User: Which surface does this minibinder cover on its target, a CheW-like domain-containing protein from Sphingomonadaceae?

Target: MNELLLIVVIAGERIALRSGDVQSVIELDLLAPVPCAPDHVAGLSALRSRVLTVIDCQCALGLGMAPNREAGAPAAVIDHDGHAYALLLDGIRNVTEARSAPGPVRTRMGGNWAGMSHGMVETDEGPVLLLDVGTVIAGPREVRAA

Starting binder: MRRKKLTKEQIDELYDKLSSAGHMAAFNIQKFKETGNVEPIEDVADLLENNEEFAEELAIVRAYLA

Here is the predicted structure of the unmutated complex.
């Protein structure tokens, strides 16, 4: 069985997430900024009884703050290392099957796409970059070192 | 009686909004089917309740087709 990928849009680009990494997809109910948080941490949200740390994927990629850092924005809910996160997205698209393992990144997309990815994966709809959700949550190397 | 025409841009925007909501609901339902977890279905209900702004776009399409 081929791995399933959720196709999303980040900074205008079609990007894949591993379906197995995503618990669900939602529209954020709220976004409460956290003072002194790293720039890629957009704030906190809630999903019924759970607190979600909202991650600005565009910012983590070094492409500036996402224009939709607000309530109503689409997000992927991720459990990572025992914590709940919401990855802020431009949009959510279809599910498709991975037709290859991740391979070399040959994109000229700007930012740190290669450093935040597992590589390029073939699909029936063409090659797509598979995002490394753990690295995106951790943020740019500068933030981790500080 | 003449109906209001939708522009190409309005049709594209409507398609994008409806497609996004549809894709989100479908993914959550698939997650329920794969895992048995009820939370994705609760998220579908939240999506339907939270997307009342589609009422205007839907009304425009209905008026065009009526």
């Amino acid at each position: 069985m081929n791995e399933l990928l959720l196709i999303v849009v980040i900074a205008g680009e079609r990007i894949a997430l591993r379906s197995g990494d995503v618990q669900s997809v939602i529209e954020l109910d709220l976004l409460a900024p956290v003072p002194c948080a790293p720039d890629h941490v957009a704030g906190l949200s809630a999903l019924r009884s759970r607190v979600l740390t909202v991650i600005d994927c565009q910012c983590a990629l070094g492409l500036g703050m996402a224009p939709n850092r607000e309530a109503g924005a689409p997000a992927a809910v991720i459990d990572h290392d025992g914590h709940a996160y919401a990855l802020l997205l431009d949009g959510i698209r279809n599910v498709t099957e991975a037709r290859s393992a991740p391979g070399p990144v040959r994109t000229r997309m700007g930012g740190n796409w290669a450093g935040m990815s597992h590589g390029m994966v073939e699909t029936d709809e063409g090659p797509v970059l598979l995002l490394d959700v753990g690295t995106v949550i951790a943020g740019p190397r500068e933030v981790r070192a500080a | 009686m003449r109906r209001k025409k939708l522009t190409k841009e309005q049709i594209d925007e409507l398609y994008d909004k409806l497609s996004s909501a549809g894709h989100m609901a479908a993914f959550n339902i698939q997650k329920f089917k794969e895992t048995g977890n009820v939370e994705p279905i609760e998220d579908v209900a939240d999506l339907l309740e939270n997307n009342e702004e589609f009422a205007e776009e839907l009304a425009i399409v209905r008026a065009y087709l009526a």

Model: Mostly strands. Binder helix 2 lies across the target's L6, S19, V22, S24 to E27 and I92 to V95, while helix 3 reaches the loop residue R48. All structures and outcomes here are computed, and none is confirmed by experiment.

User: Do D to N at position 46 and L to F at 47 gain or lose affinity?

Model: Likely neither, so the starting design remains the baseline. Neutral N46 gives up a salt bridge to target R48, which binder E39 now touches. F47 rests against target E27, as leucine does.

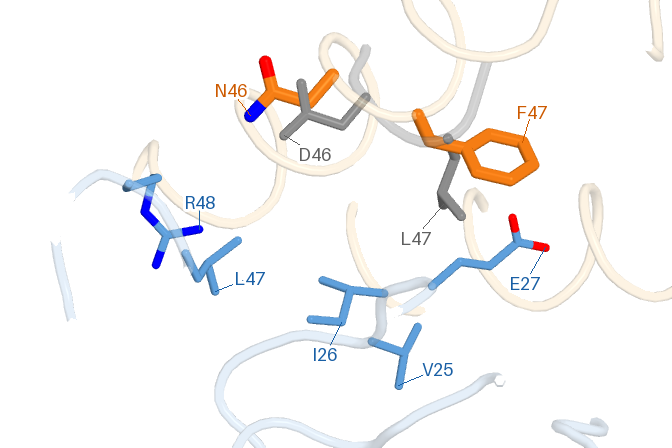
L47F and D46N near target E27 and R48, with old side chains gray, new ones orange and target residues blue. Each close-up shows one of several predicted models, with close polar atoms joined by dashes; the text follows the consensus of the predictions, so the two can differ.

User: Does F to S at position 27 diminish binding?

Model: Yes, predicted binding drops. On helix 2, F27 contacts target L6, S19, V22, S24, V25 and V95. Small, polar serine probably cannot fill that largely greasy patch, and the variant has no reliable placement.

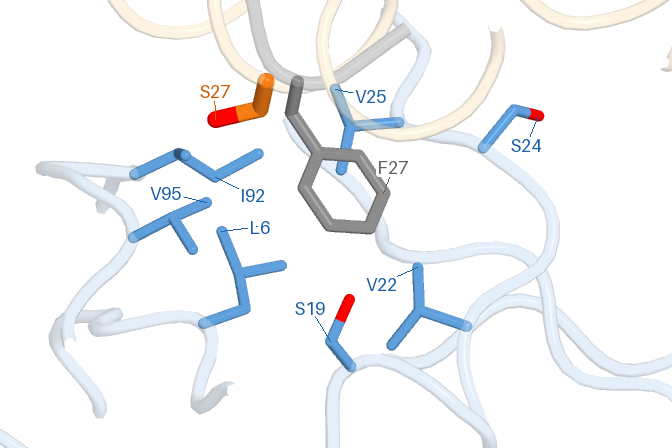
F27S among target L6, V22, V25 and V95.

User: Do F to L at position 27, E to L at 34 and L to F at 47 make a stronger partner?

Model: A weaker one, as modelled, with no trustworthy pose. E34 only grazes target L4, and F47 is tolerated earlier, so suspicion falls on losing the broad ring at 27.

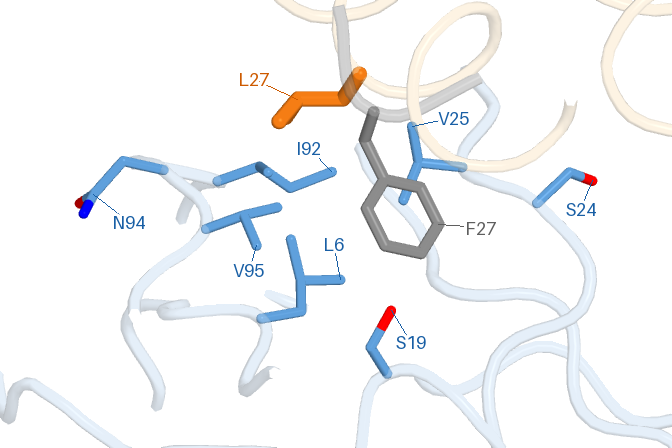
F27L near target L6, V25 and V95.

User: Is L to K at position 47 harmful or helpful?

Model: Neither, by prediction, so it is not kept. Lysine still lies against target E27 and adds a salt bridge, while binder H23 loses touch with target R93. Water may blunt the benefit of the charge pair.

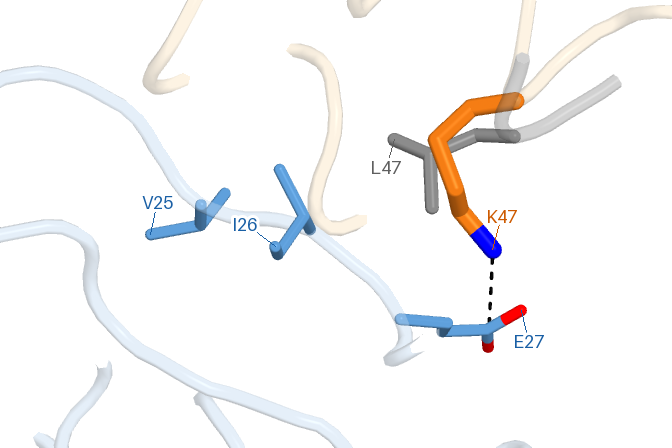
L47K beside target I26 and E27.

User: Is N to E at position 28 an improvement?

Model: It is a predicted step backward. N28 touches target S24 and hydrogen-bonds to the backbone of V25. Glutamate is longer and cannot donate a hydrogen bond, which may explain why no dependable pose emerges.

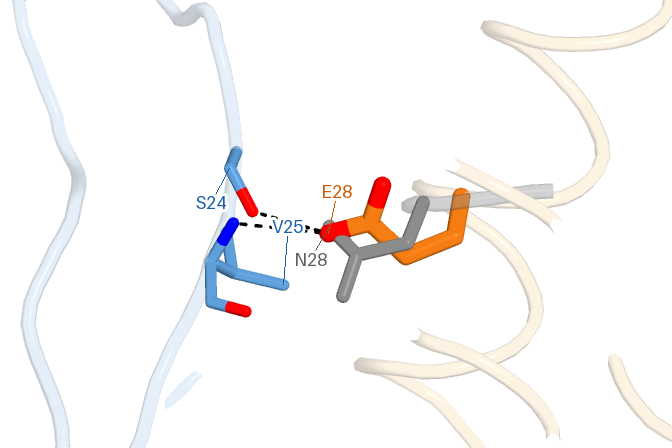
N28E beside target S24 and V25.

User: Assess K to Q at position 31 with D to W at 43.

Model: Affinity probably holds, and the baseline stays. Q31 preserves lysine's hydrogen bonds to the backbone of target S19 and V22, suggesting that the charge is dispensable. W43 still meets target I26 but forfeits aspartate's bonds to S24 and R48. Binder P40 settles against target S24, and binder L47 leaves target E27.

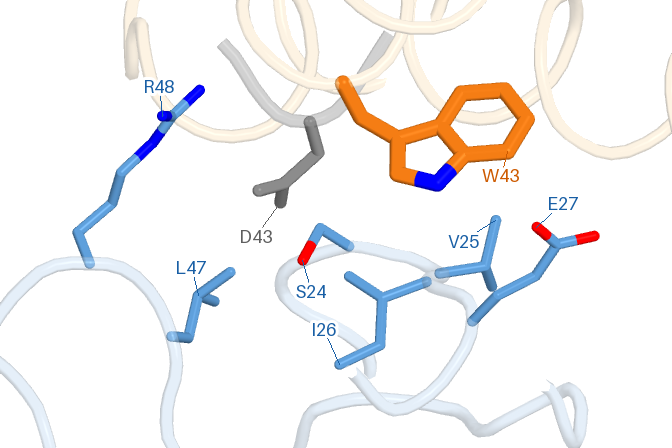
D43W near target S24, I26 and R48.

User: Is binding diminished by F to L at position 27 with E to V at 34?

Model: Yes, in the prediction, and the placement is uncertain. Both leucine trials also remove E34, so neither isolates the cause, but F27 has far more contact to lose.

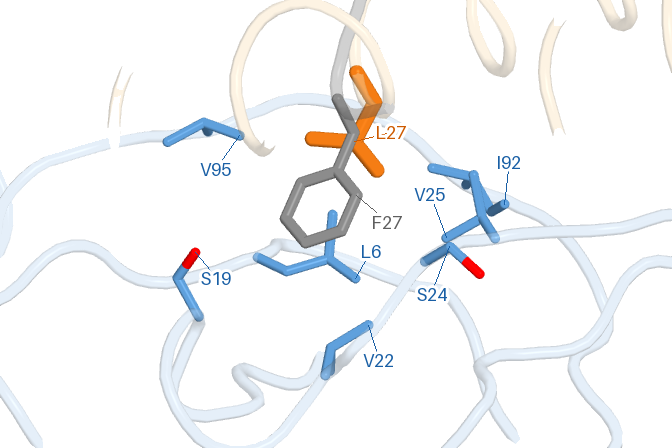
F27L facing target L6, V22 and V95.

User: Would F to M at position 27, N to L at 28 and E to D at 42 give a stronger partner?

Model: No, a weaker one is expected, without a convincing pose. Methionine lacks the ring, leucine's side chain cannot hydrogen-bond to target V25, and aspartate shortens the reach toward target R48. Any of these could contribute.

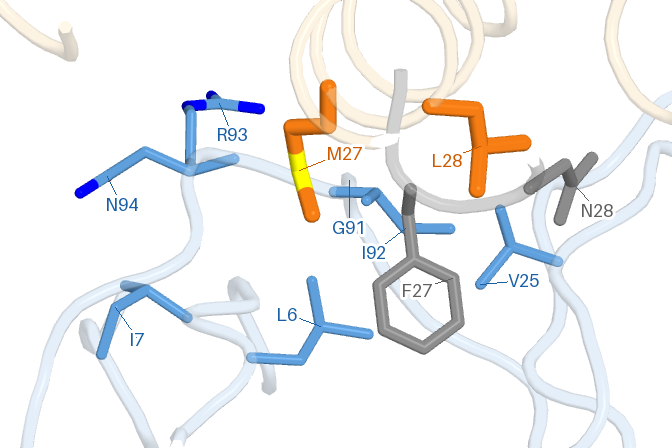
F27M and N28L, overlaid on the earlier design's pose, near target L6, V25 and I92.

User: Does F to Y at position 27 harm or help?

Model: Apparently neither, though the prediction is doubtful because the pose is unsettled. Tyrosine retains the aromatic ring, which may be why it fares better than serine. The baseline keeps phenylalanine.

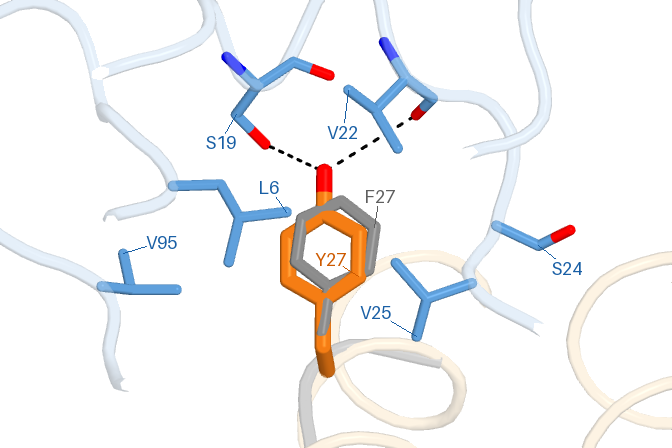
F27Y among target L6, S19, V22 and V95.

User: Do K to H at position 31, E to D at 34 and D to Q at 46 improve on the baseline?

Model: No, they are a computed setback, with no reliable pose. Histidine may not reach the backbone of target S19 and V22 as lysine and glutamine do. Q46 also lacks the charge to pair with target R48, although that loss is tolerated in the first trial.

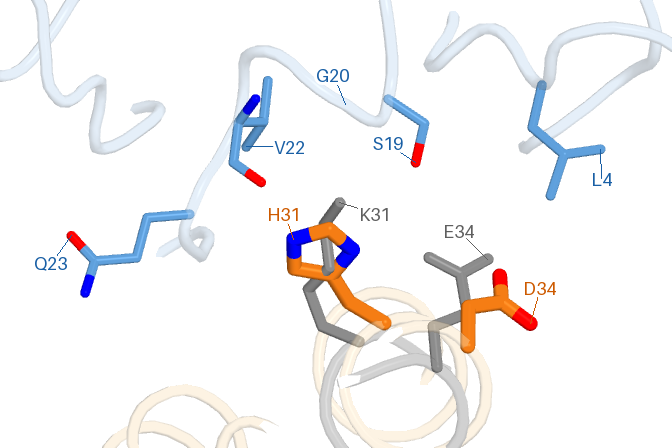
K31H and E34D near target L4, S19 and V22.

User: Is affinity gained or lost with K to E at position 8, P to N at 40 and D to I at 43?

Model: Likely gained, and this becomes the baseline. On helix 3, P40 only brushes the target, whereas N40 hydrogen-bonds to the backbone of Q23. I43 trades polar bonds with target S24 and R48 for hydrophobic contact with target I26 and L47. Both changes plausibly help, but neither is tested alone. Position 8, on helix 1, makes no lasting contact.

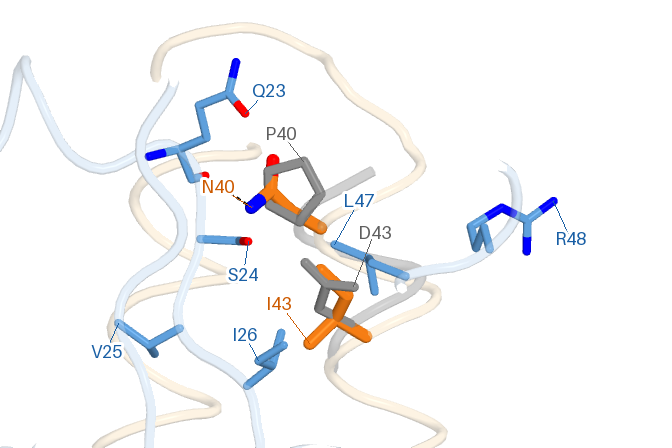
D43I and P40N near target Q23, I26 and L47.

User: Do A to K at position 26 and Q to L at 30 diminish binding?

Model: No, predicted binding is enhanced, and both carry forward. Q30 skims target L4 and V95, while L30 sits against V95, plausibly extending the hydrophobic patch around binder F27. Position 26 stays clear of the target. Binder H23 swaps a hydrogen bond to target I92's backbone for packing against I92 and N94, and binder N50 loses a hydrogen bond to target E27.

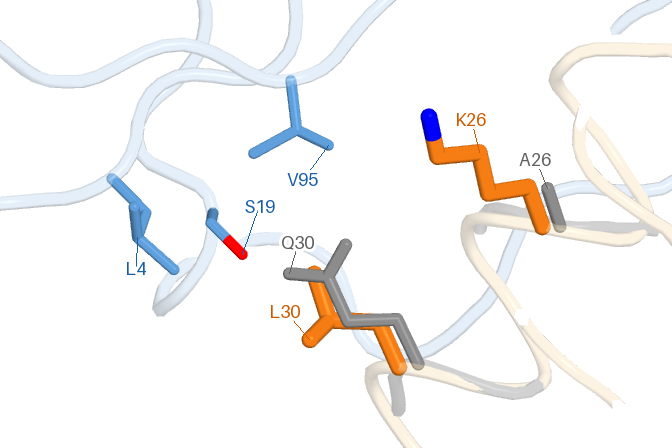
Q30L and A26K near target L4, S19 and V95.

User: Does H to P at position 23 give the target a stronger partner?

Model: Yes, as modelled, making it the new baseline. Proline keeps histidine's contacts with target I92 and R93 but drops N94, and binder M24 leaves target P74. Fewer contacts do not explain a gain; proline may instead stiffen this part of helix 2.

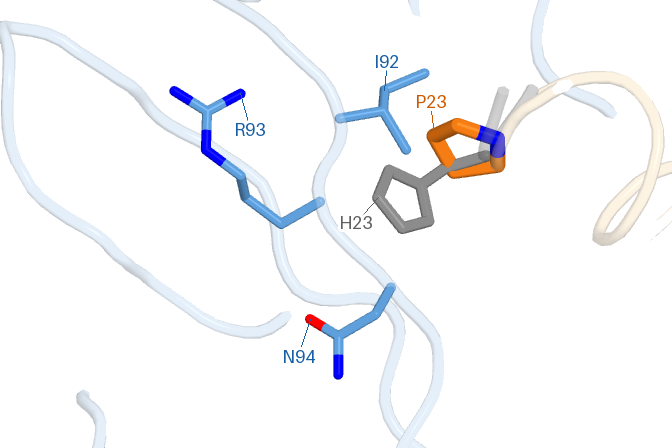
H23P beside target I92, R93 and N94.

User: Are K to R at position 17, N to D at 50 and N to D at 51 harmful or helpful?

Model: Neither, computationally, and they are left behind. These helix 1 and loop positions have no steady hold on the target before or after.

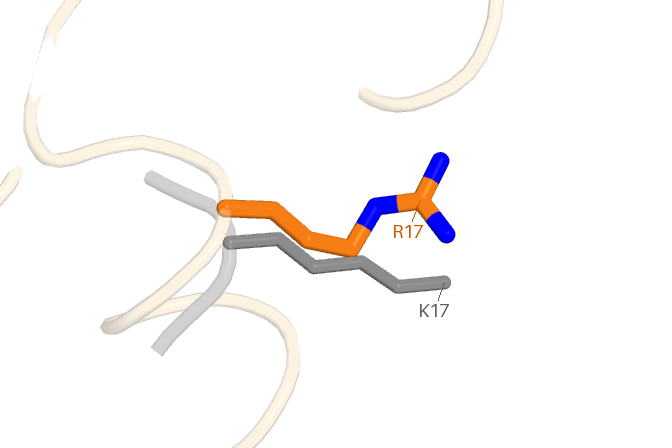
K17R, with no target residue close enough to draw.

User: Are F to W at position 27, K to Y at 31 and N to F at 40 an improvement?

Model: No, they are a large predicted step backward, with no credible pose. Tryptophan may crowd the patch around target L6 and V25, while the other rings replace side chains that hydrogen-bond to the backbone of target S19, V22 and Q23.

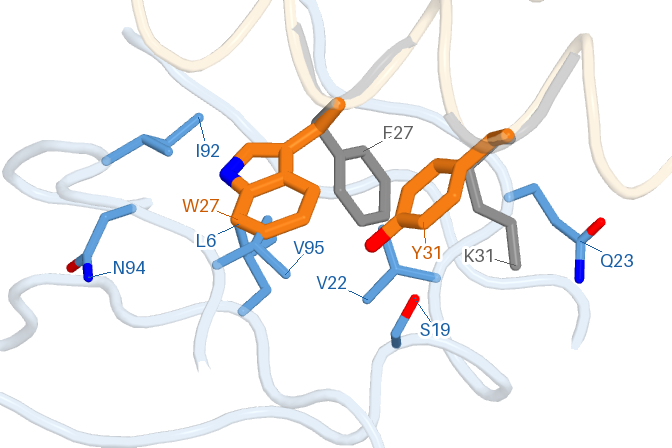
F27W and K31Y, overlaid on the earlier design's pose, near target L6, S19 and V22.

User: Assess P to A at position 23, L to Q at 30, K to F at 31 and E to P at 42.

Model: Likely a large loss of affinity, and the placement is unreliable. Two edits remove residues from earlier gains, and phenylalanine cannot supply K31's hydrogen bonds. Proline removes E42's salt bridge to target R48 and may distort helix 3. Their shares cannot be separated.

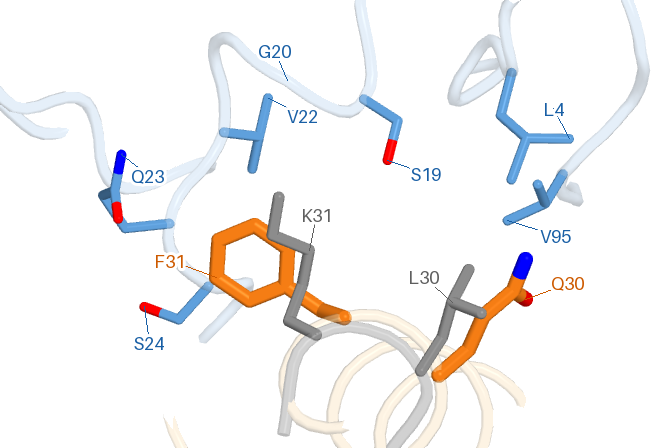
K31F and L30Q, overlaid on the earlier design's pose, near target S19, V22 and V95.

User: Is binding diminished by L to V at position 14, A to E at 25, A to N at 55 and L to I at 58?

Model: No, it is predicted to strengthen, and all four join the baseline. Spread over helices 1, 2 and 4, none steadily touches the target before or after, so contacts leave the gain unexplained.

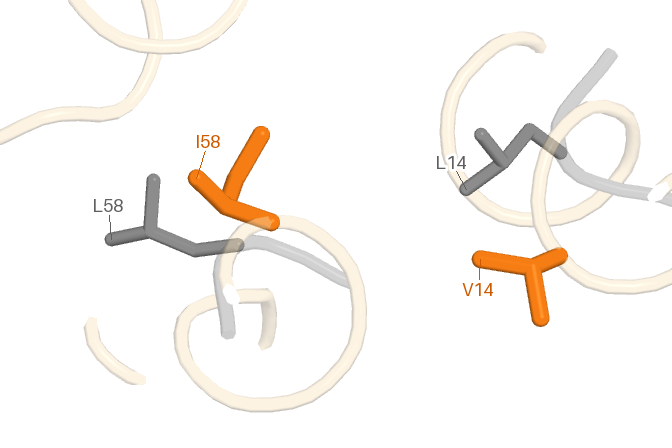
L14V and L58I, with no target residue close enough to draw.

User: Do P to Y at position 23, M to P at 24 and I to D at 43 make a stronger partner?

Model: A far weaker one, by prediction. Y23 loses hold of target I92 and R93. P24 keeps only I92, giving up methionine's contacts with target V25, I26 and E27. D43 restores bonds to target S24 and R48, but it and binder E39 both leave target L47. Binder K26, N28 and L47 gain contacts, which apparently cannot offset the lost packing.

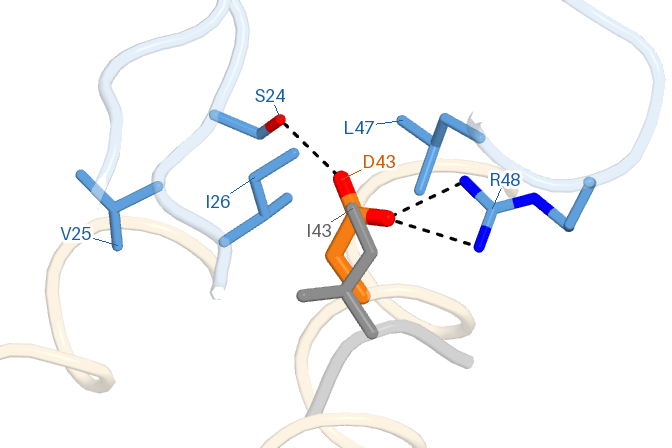
I43D near target S24, I26, L47 and R48.

User: Which design is best overall?

Model: The baseline that adds V14, E25, N55 and I58. It has a confidently modelled interface and is predicted to bind far better than the start.

Final binder: MRRKKLTEEQIDEVYDKLSSAGPMEKFNILKFKETGNVENIEIVADLLENNEEFNEEIAIVRAYLA

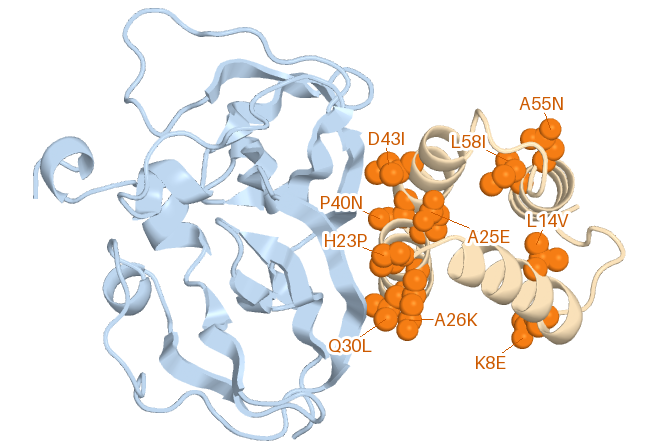
The final complex, with the target pale blue, the binder pale orange and side chains that differ from the start as orange spheres.

User: What does this target want from a binder?

Model: The predictions favor a hydrophobic face on helix 2: phenylalanine at 27 against target L6, V22, V25 and V95, with P23 on I92, M24 along V25 to E27, and L30 on V95. Around it, they favor hydrogen bonds to the target's backbone, from N28 to V25, K31 to S19 and V22, and N40 to Q23.

On helix 3, the favored design sets I43 against target I26 and L47, with E39 pairing with target R50 and E42 beside R48. Binder positions 46 and 47 look forgiving, and an extra salt bridge need not help.

The clearest things to avoid are serine at 27 and glutamate at 28. With less certainty, since they come with other edits, the predictions also disfavor leucine, methionine or tryptophan at 27, aromatic rings at 31, and proline at 24 or 42.